The starting design was a 69-residue minibinder modelled against an HTH hxlR-type domain-containing protein, of which the sequence shown may be a single domain.

Target sequence: MTETAEWVDEHGRIAFDVFARACTSRATLEHVTGRWGILALTALRDGSLRFNALRRRVDGVSEKMLAQTLHALERDGFVHREAQATIPPRVDYTLTPLGEQTAAKLFDLIQFVEGAMPEVVAAQERYDRAKAE

Starting binder sequence: SDDEEDLLDYFQAVIADFSVENDAEPGPGFPEDAYQFFREKYPEDFERYGDAFRRNVPELIREFLRGDQ

The two are predicted to dock like this:
């Protein structure tokens, strides 16, 4: 029997719980909130990008890590990959409607964190000073 | 920016697709398996660009693995 973290309620409907380590919703959450996933989704908000353009936007990602990230996001239904029959050919990555909604929420989180950085830096300095004593 | 740069970007996407779809790890057979994947997955493009793909595979693999952890 394949063990999944999907829960079935009293009505036979699938229930999801991100706090259950084996739950499939937890894996999906990790894909969109992971270091490379959040950046890839955010980069695609302004329109489709081909692989190398996306790699350049997501500073520090390797081609292998980006490929793995995009595959997971495509499999989850957040990203659409289209191979175009142009000359020469090209591959474009685009947000799906679900991907657009997800990227918007992630962008809101990013903006909140960036706006909070003065308070974060102050807290870090207090912590570091206490540890040095 | 030109046709060659666009073609190399496409080849990079093919390598990425091969690696993930086949759970393929770099090794002695990886270049030949990537070539056969291109042939099977994109046969019309392979007809036109198969030789160019094969010639670029060593550099494409090096770039694919650069900085990998």
């Amino acid at each position: 029997m394949t063990e999944t973290a999907e829960w079935v309620d009293e009505h036979g409907r699938i229930a999801f719980d991100v706090f259950a380590r084996a739950c499939t919703s937890r894996a999906t959450l990790e894909h969109v909130t992971g270091r490379w996933g959040i950046l890839a989704l955010t980069a695609l908000r302004d329109g489709s990008l081909r692989f190398n353009a996306l790699r350049r936007r997501v500073d520090g990602v390797s081609e292998k890590m980006l490929a793995q990230t995009l595959h997971a996001l495509e499999r989850d239904g957040f990203v659409h990959r289209e191979a175009q029959a142009t000359i020469p050919p090209r591959v474009d990555y685009t947000l799906t409607p679900l991907g657009e909604q997800t990227a918007a929420k992630l962008f809101d989180l990013i903006q909140f964190v960036e706006g909070a950085m003065p308070e974060v830096v102050a807290a870090q300095e207090r912590y570091d000073r206490a540890k040095a004593e | 920016s030109d046709d060659e740069e666009d073609l190399l970007d496409y080849f990079q996407a093919v390598i990425a697709d091969f690696s993930v779809e086949n759970d393929a790890e770099p090794g002695p057979g990886f270049p030949e398996d990537a070539y056969q994947f291109f042939r099977e997955k994109y046969p019309e493009d392979f007809e036109r660009y198969g030789d160019a793909f094969r010639r670029n595979v060593p550099e494409l693999i090096r770039e694919f693995l650069r900085g990998d952890q």

The binder's first helix formed most of the interface, running from the target's Pro88–Pro89 loop, past Arg50, Asn52 and the strand residues Val91 and Arg81, to the target helix bearing Ala67 and His71. The binder's third helix lay against target Pro89 at one end and target Glu63, Lys64 and Ala67 at the other. All structures and outcomes here were computed, and none rests on a binding measurement.

## Step 1: positions 9 and 25

Asp9→Val + Glu25→Gln ranked far lower than the starting design. In helix 1, Asp9 had rested against target Arg50 and Asn52 and hydrogen-bonded to the latter's backbone, while the binder's loop residue Glu25 had formed a salt bridge with target Lys64. The variant could not be placed reliably. Removing negative charge beside basic target residues probably hurt, but the swaps' effects could not be separated.

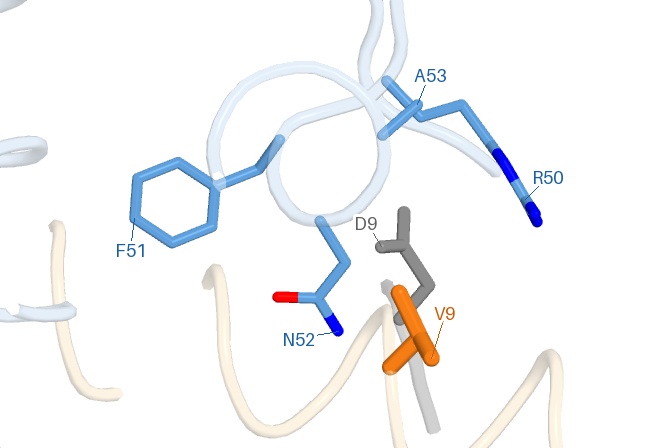
Asp9→Val beside target Arg50 and Asn52, with the old side chain gray, the new one orange and target residues blue. Throughout, dashed lines are the polar contacts of just the one model drawn; a bond that most other predictions lack is treated as absent in the text.

## Step 2: positions 7 and 9

The calculation disfavored Leu7→Lys + Asp9→Gly and gave no dependable binding geometry. Leu7, in helix 1, had covered target Pro88 and Pro89, a nonpolar surface poorly suited to a charged lysine. Glycine removed the side chain facing target Arg50 and Asn52, and it also tends to destabilize helices. Either swap could have been responsible.

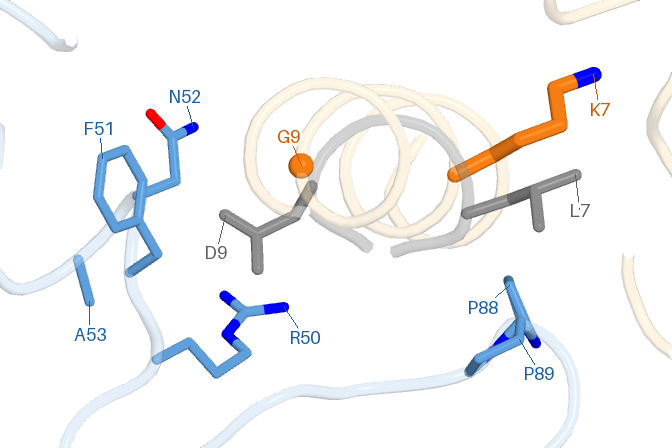
Leu7→Lys + Asp9→Gly with target Arg50, Asn52, Pro88 and Pro89.

## Step 3: position 6

Predicted affinity decreased with Asp6→Trp. The aspartate had reached from helix 1 to form a salt bridge with target Arg50, which a neutral indole cannot do. Lost charge pairing or added bulk may explain the result, although the variant's placement was too uncertain to tell.

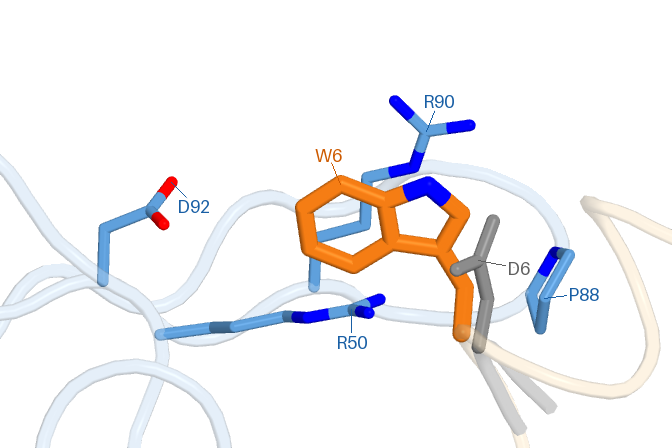
Asp6→Trp near target Arg50, Pro88, Arg90 and Asp92.

## Step 4: position 13

Ala13→Asp came out ahead in the prediction and became the current lead. From the middle of helix 1, alanine had touched only target Val91. Aspartate kept that contact, reached target Phe51 and Tyr93, and formed a salt bridge with Arg81 and a hydrogen bond with Tyr93. The carboxylate probably supplied a partner for polar groups that a methyl could not engage. Nearby, binder Asp9 stopped packing against target Arg50 and exchanged its hydrogen bond to the Asn52 backbone for one to the side chain.

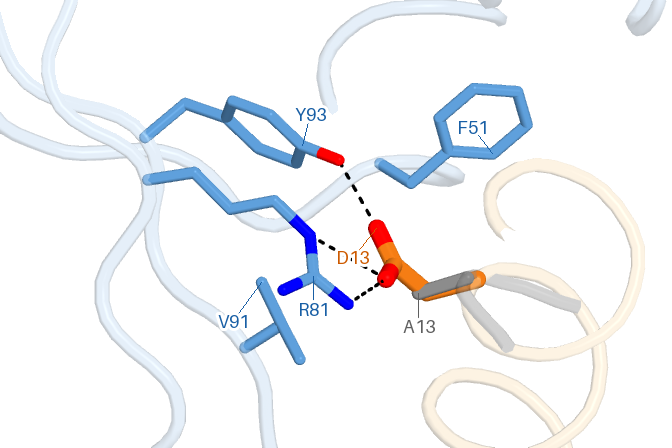
Ala13→Asp among target Phe51, Arg81, Val91 and Tyr93.

## Step 5: position 7

With Leu7→Glu, the design ranked lower than the current lead. Whereas leucine had packed against target Pro88 and Pro89, glutamate only grazed Pro88. Binder Asp3 also lost contact with target Pro88, as did binder Tyr10 with target Arg90. Made alone, this swap suggested that the proline rings are better served by a hydrophobic neighbor than a charged one.

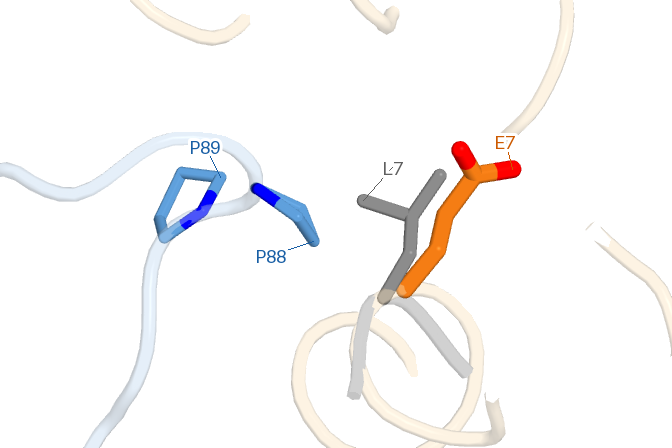
Leu7→Glu facing target Pro88 and Pro89.

## Step 6: positions 10 and 16

Tyr10→Ile + Ala16→Met was strongly disfavored by the calculation. Both sites lay in helix 1, where Tyr10 had spanned target Pro89, Arg90 and Val91 and Ala16 had sat against target Phe51. No trustworthy complex emerged. Isoleucine may have been too short to replace the ring, or methionine too large for the space beside Phe51.

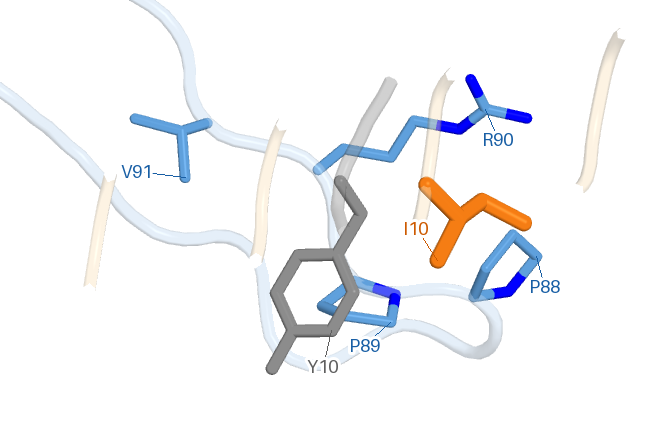
Tyr10→Ile alongside target Pro88, Pro89, Arg90 and Val91.

## Step 7: position 3

Predicted affinity increased with Asp3→Phe, and the swap was carried forward. Near the start of helix 1, aspartate had contacted target Pro88 alone. Phenylalanine covered both Ile87 and Pro88 of that loop, and binder Asp6 also came into contact with Pro88. A broad nonpolar ring appeared to match this hydrophobic patch better than a carboxylate.

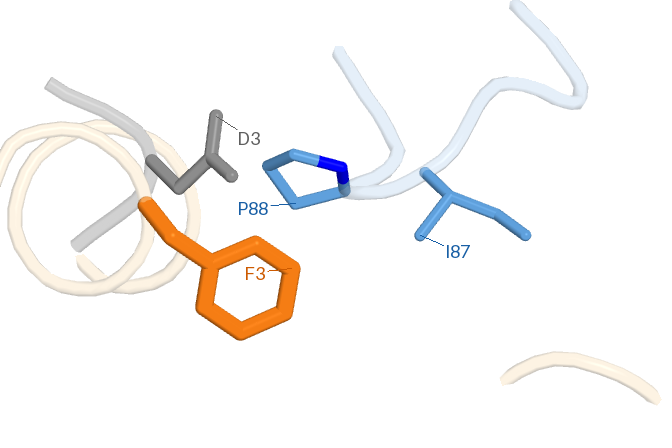
Asp3→Phe next to target Ile87 and Pro88.

## Step 8: position 17

Asp17→Gln left the ranking essentially unchanged and was not adopted. Glutamine still lay against target Arg81 but gave up the salt bridge. Binder Tyr10 lost contact with target Arg90, while binder Lys41 no longer sat near the similarly charged Arg81. The bridge may have been dispensable because binder Asp13, a helical turn away, already paired with that arginine.

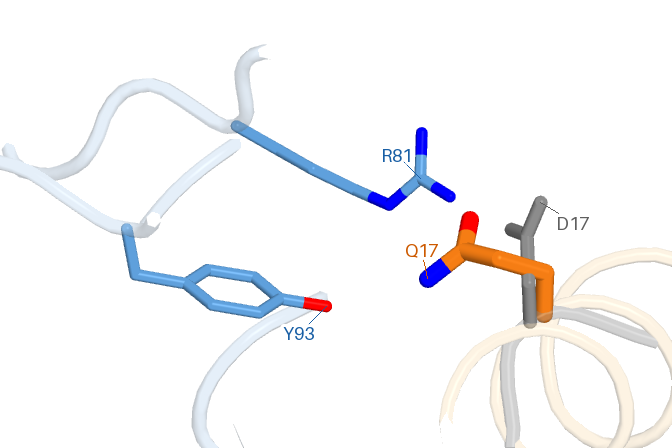
Asp17→Gln with target Arg81 and Tyr93.

## Step 9: position 10

Tyr10→Leu came out far behind in the prediction. Leucine merely brushed target Pro88 and Pro89, in place of tyrosine's packing across Pro89, Arg90 and Val91. The losses spread along helix 1: Asp9 gave up its hydrogen bond to target Asn52, and Asp13 its packing against target Phe51 and Tyr93. Hydrophobicity alone seemed insufficient here, and the aromatic ring probably helped seat the helix, consistent with the earlier variant containing Ile10.

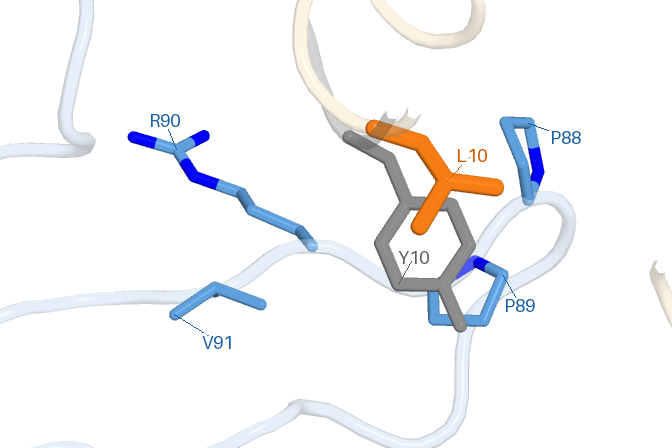
Tyr10→Leu beside target Pro88, Pro89, Arg90 and Val91.

## Step 10: position 64

The calculation was indifferent to Phe64→Tyr, so the current lead stood. At this site late in helix 3, either ring packed against target Glu63 and Lys64. The added hydroxyl found no hydrogen-bond partner on the target, which may be why it made little difference.

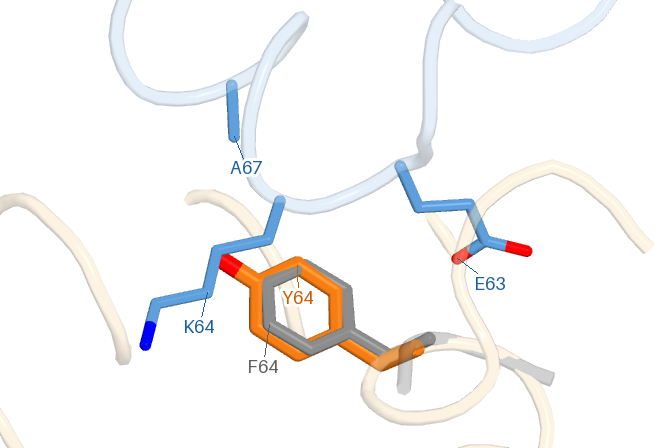
Phe64→Tyr near target Glu63, Lys64 and Ala67.

## Step 11: positions 12 and 17

Gln12→Arg + Asp17→Gln ranked higher, and both helix 1 swaps entered the current lead. Gln12 had hydrogen-bonded to target Glu63, whereas arginine lay against target Asn52. Gln17 kept its packing against target Arg81, lost the salt bridge and hydrogen-bonded to target Tyr93. Binder Lys41 was again clear of Arg81, while binder Tyr10 and Asp13 lost contact with target Arg90 and Phe51, respectively.

Because Asp17→Gln alone had been neutral in the same background, the gain appeared to require Arg12, whose long side chain may suit the surface around Asn52. Whether it also required Gln17 was not tested.

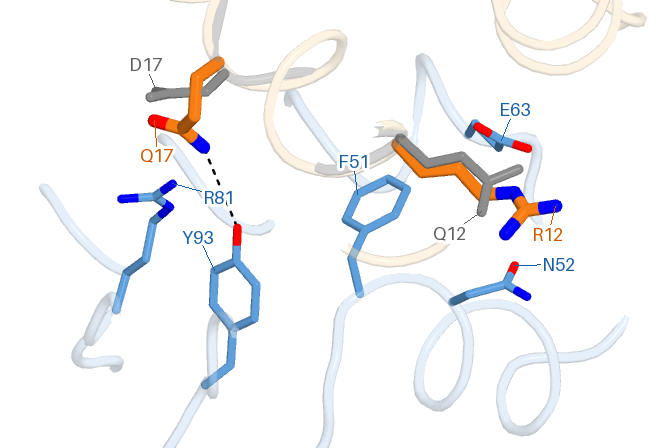
Gln12→Arg + Asp17→Gln with target Asn52, Glu63, Arg81 and Tyr93.

## Step 12: positions 3 and 66

Predicted affinity decreased for Phe3→Ile + Arg66→Thr. Isoleucine retained target Pro88 but did not reach Ile87. In the binder's tail, Arg66 had made glancing contact with target Ser62, and threonine had no consistent partner. Binder Tyr49 gained contact with target Pro88. Uncovering Ile87 was a plausible cause of the decline, though neither swap was tested alone.

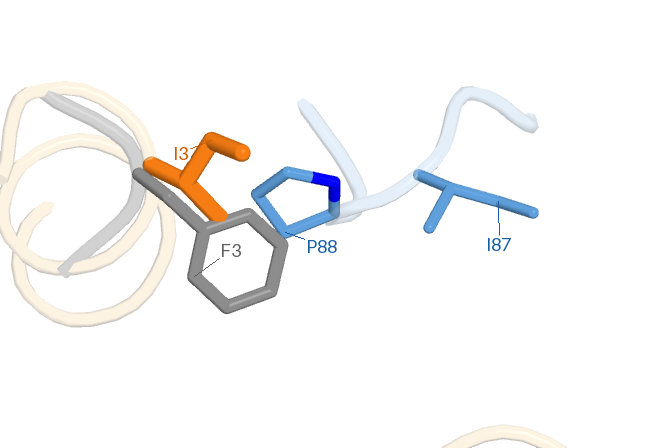
Phe3→Ile facing target Ile87 and Pro88.

## Step 13: positions 13 and 63

Asp13→Glu + Glu63→Asp came out roughly level with the current lead and was not retained. Glu13 preserved the salt bridge to target Arg81 and the hydrogen bond to Tyr93, and added packing against Phe51. In helix 3, the shortened Asp63 remained near the like charge of the target's own Glu63. New contacts appeared, including a salt bridge from binder Arg12 to target Glu63 and a hydrogen bond from binder Gln17 to target Arg81. The contacts did not explain why no gain followed.

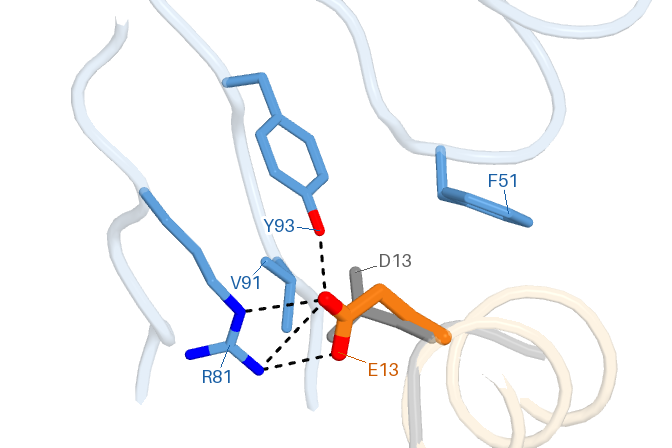
Asp13→Glu among target Phe51, Arg81, Val91 and Tyr93.

## Step 14: positions 26 and 65

Pro26→Glu + Leu65→Phe was favored by the calculation and became the current lead. At the end of helix 3, Leu65 had scarcely reached target Lys64, whereas phenylalanine packed against it, as a flat ring can along lysine's hydrocarbon stem. Neither residue at binder loop position 26 engaged the target consistently. The new packing offered the more direct explanation, but an effect of Glu26 on loop shape or overall charge could not be excluded.

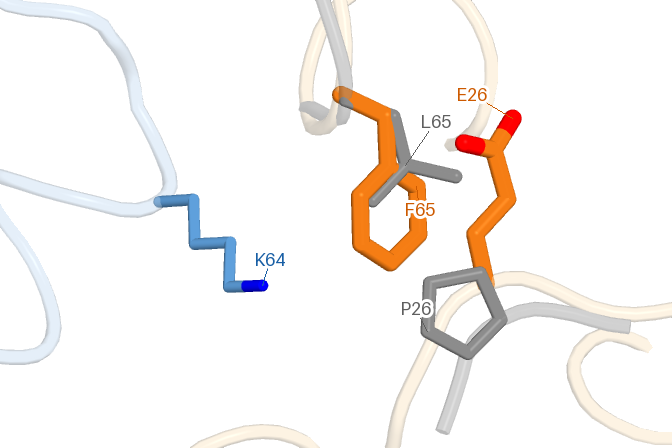
Pro26→Glu + Leu65→Phe shown with target Lys64.

## Step 15: position 68

Predicted affinity held about steady with Asp68→Val, which was not kept. This tail aspartate, paired with target Lys64 in the starting design, had no persistent contact in the current lead. Valine packed against target Trp36 and Gly60 and made main-chain hydrogen bonds with Gly60 and Ser62. Binder Phe64 and Gln69 added backbone hydrogen bonds to target Glu63 and Trp36, respectively. Why the larger interface brought no advantage was unclear.

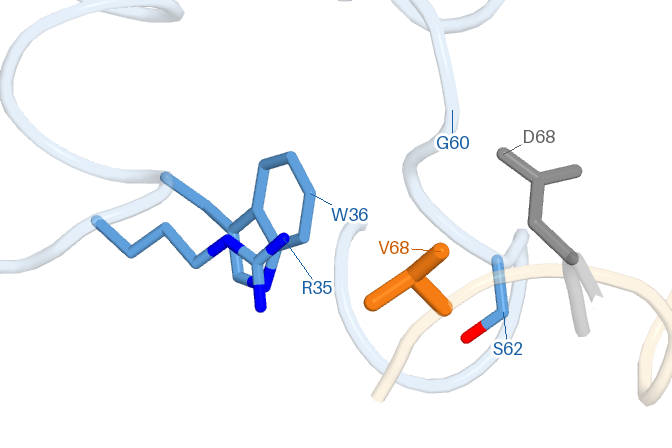
Asp68→Val near target Trp36, Gly60 and Ser62, with the old binder superimposed on the new pose.

## Step 16: positions 3 and 12

Phe3→Met + Arg12→Asn fell behind in the prediction. Methionine, like isoleucine before it, touched target Pro88 but missed Ile87. Asn12 replaced arginine's packing against target Asn52 with a hydrogen bond, and binder Asp9 and Tyr49 gained packing against target Arg50 and Pro88, respectively. The repeated loss of Ile87 fitted a preference for a ring at position 3, although losing Arg12 could also have contributed.

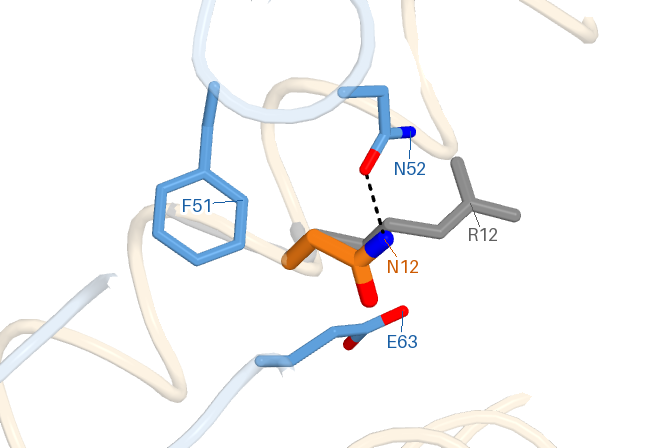
Arg12→Asn beside target Phe51, Asn52 and Glu63.

## Step 17: position 49

Tyr49→Met ranked lower, leaving the current lead in place. Tyrosine had extended from helix 3 to target Pro89, and methionine touched both Pro88 and Pro89. Binder Asp9 and Glu25 gained contacts with target Arg50 and Lys64. However, binder Phe3 and Val20 parted from target Ile87 and Gln68, and binder Tyr42 lost its hydrogen bond to target Arg81. The rigid ring may therefore have helped position the wider interface.

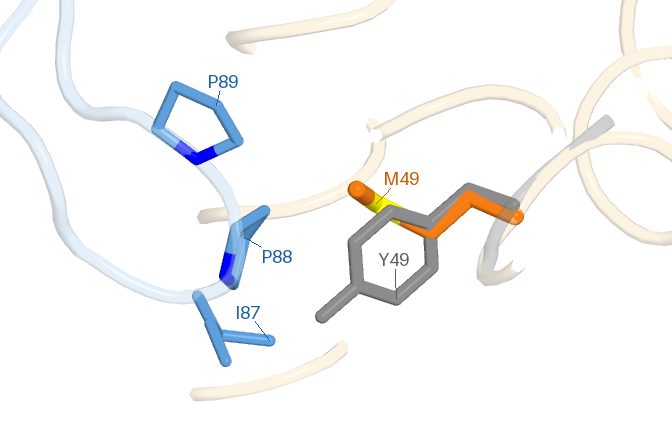
Tyr49→Met near target Ile87, Pro88 and Pro89.

## The final design and the target's preferences

The best design overall came from step 14 and ranked far higher than the start. It carried Asp3→Phe + Gln12→Arg + Ala13→Asp + Asp17→Gln + Pro26→Glu + Leu65→Phe, and its interface was predicted with confidence.

Final binder sequence: SDFEEDLLDYFRDVIAQFSVENDAEEGPGFPEDAYQFFREKYPEDFERYGDAFRRNVPELIREFFRGDQ

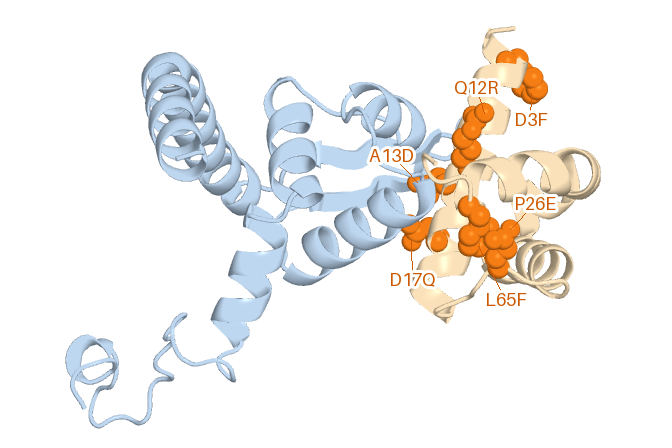
The whole final complex, with the target pale blue, the binder pale orange and side chains that differ from the start as orange spheres.

The predictions favored nonpolar cover for the target's Ile87–Val91 stretch: aromatic rings at binder positions 3, 10 and 49, and leucine at 7. They also favored acids at binder positions 6 and 9, facing target Arg50 and Asn52, and at 13, facing target Arg81 and Tyr93. With that last acid present, position 17 could be neutral. Binder Arg12 against target Asn52 and binder Phe65 against target Lys64 each belonged to a favored pair of swaps, while position 64 accepted either phenylalanine or tyrosine.

The predictions argued most clearly against replacing binder Tyr10 with an aliphatic side chain. They also disfavored charge at position 7, methionine at 49, and variants that gave up Phe3 or the acids at 6 and 9. Extra contacts from the binder's tail brought no predicted benefit, so the priority they suggested was to keep rings on the target's proline loop and carboxylates beside its Arg50 and Arg81.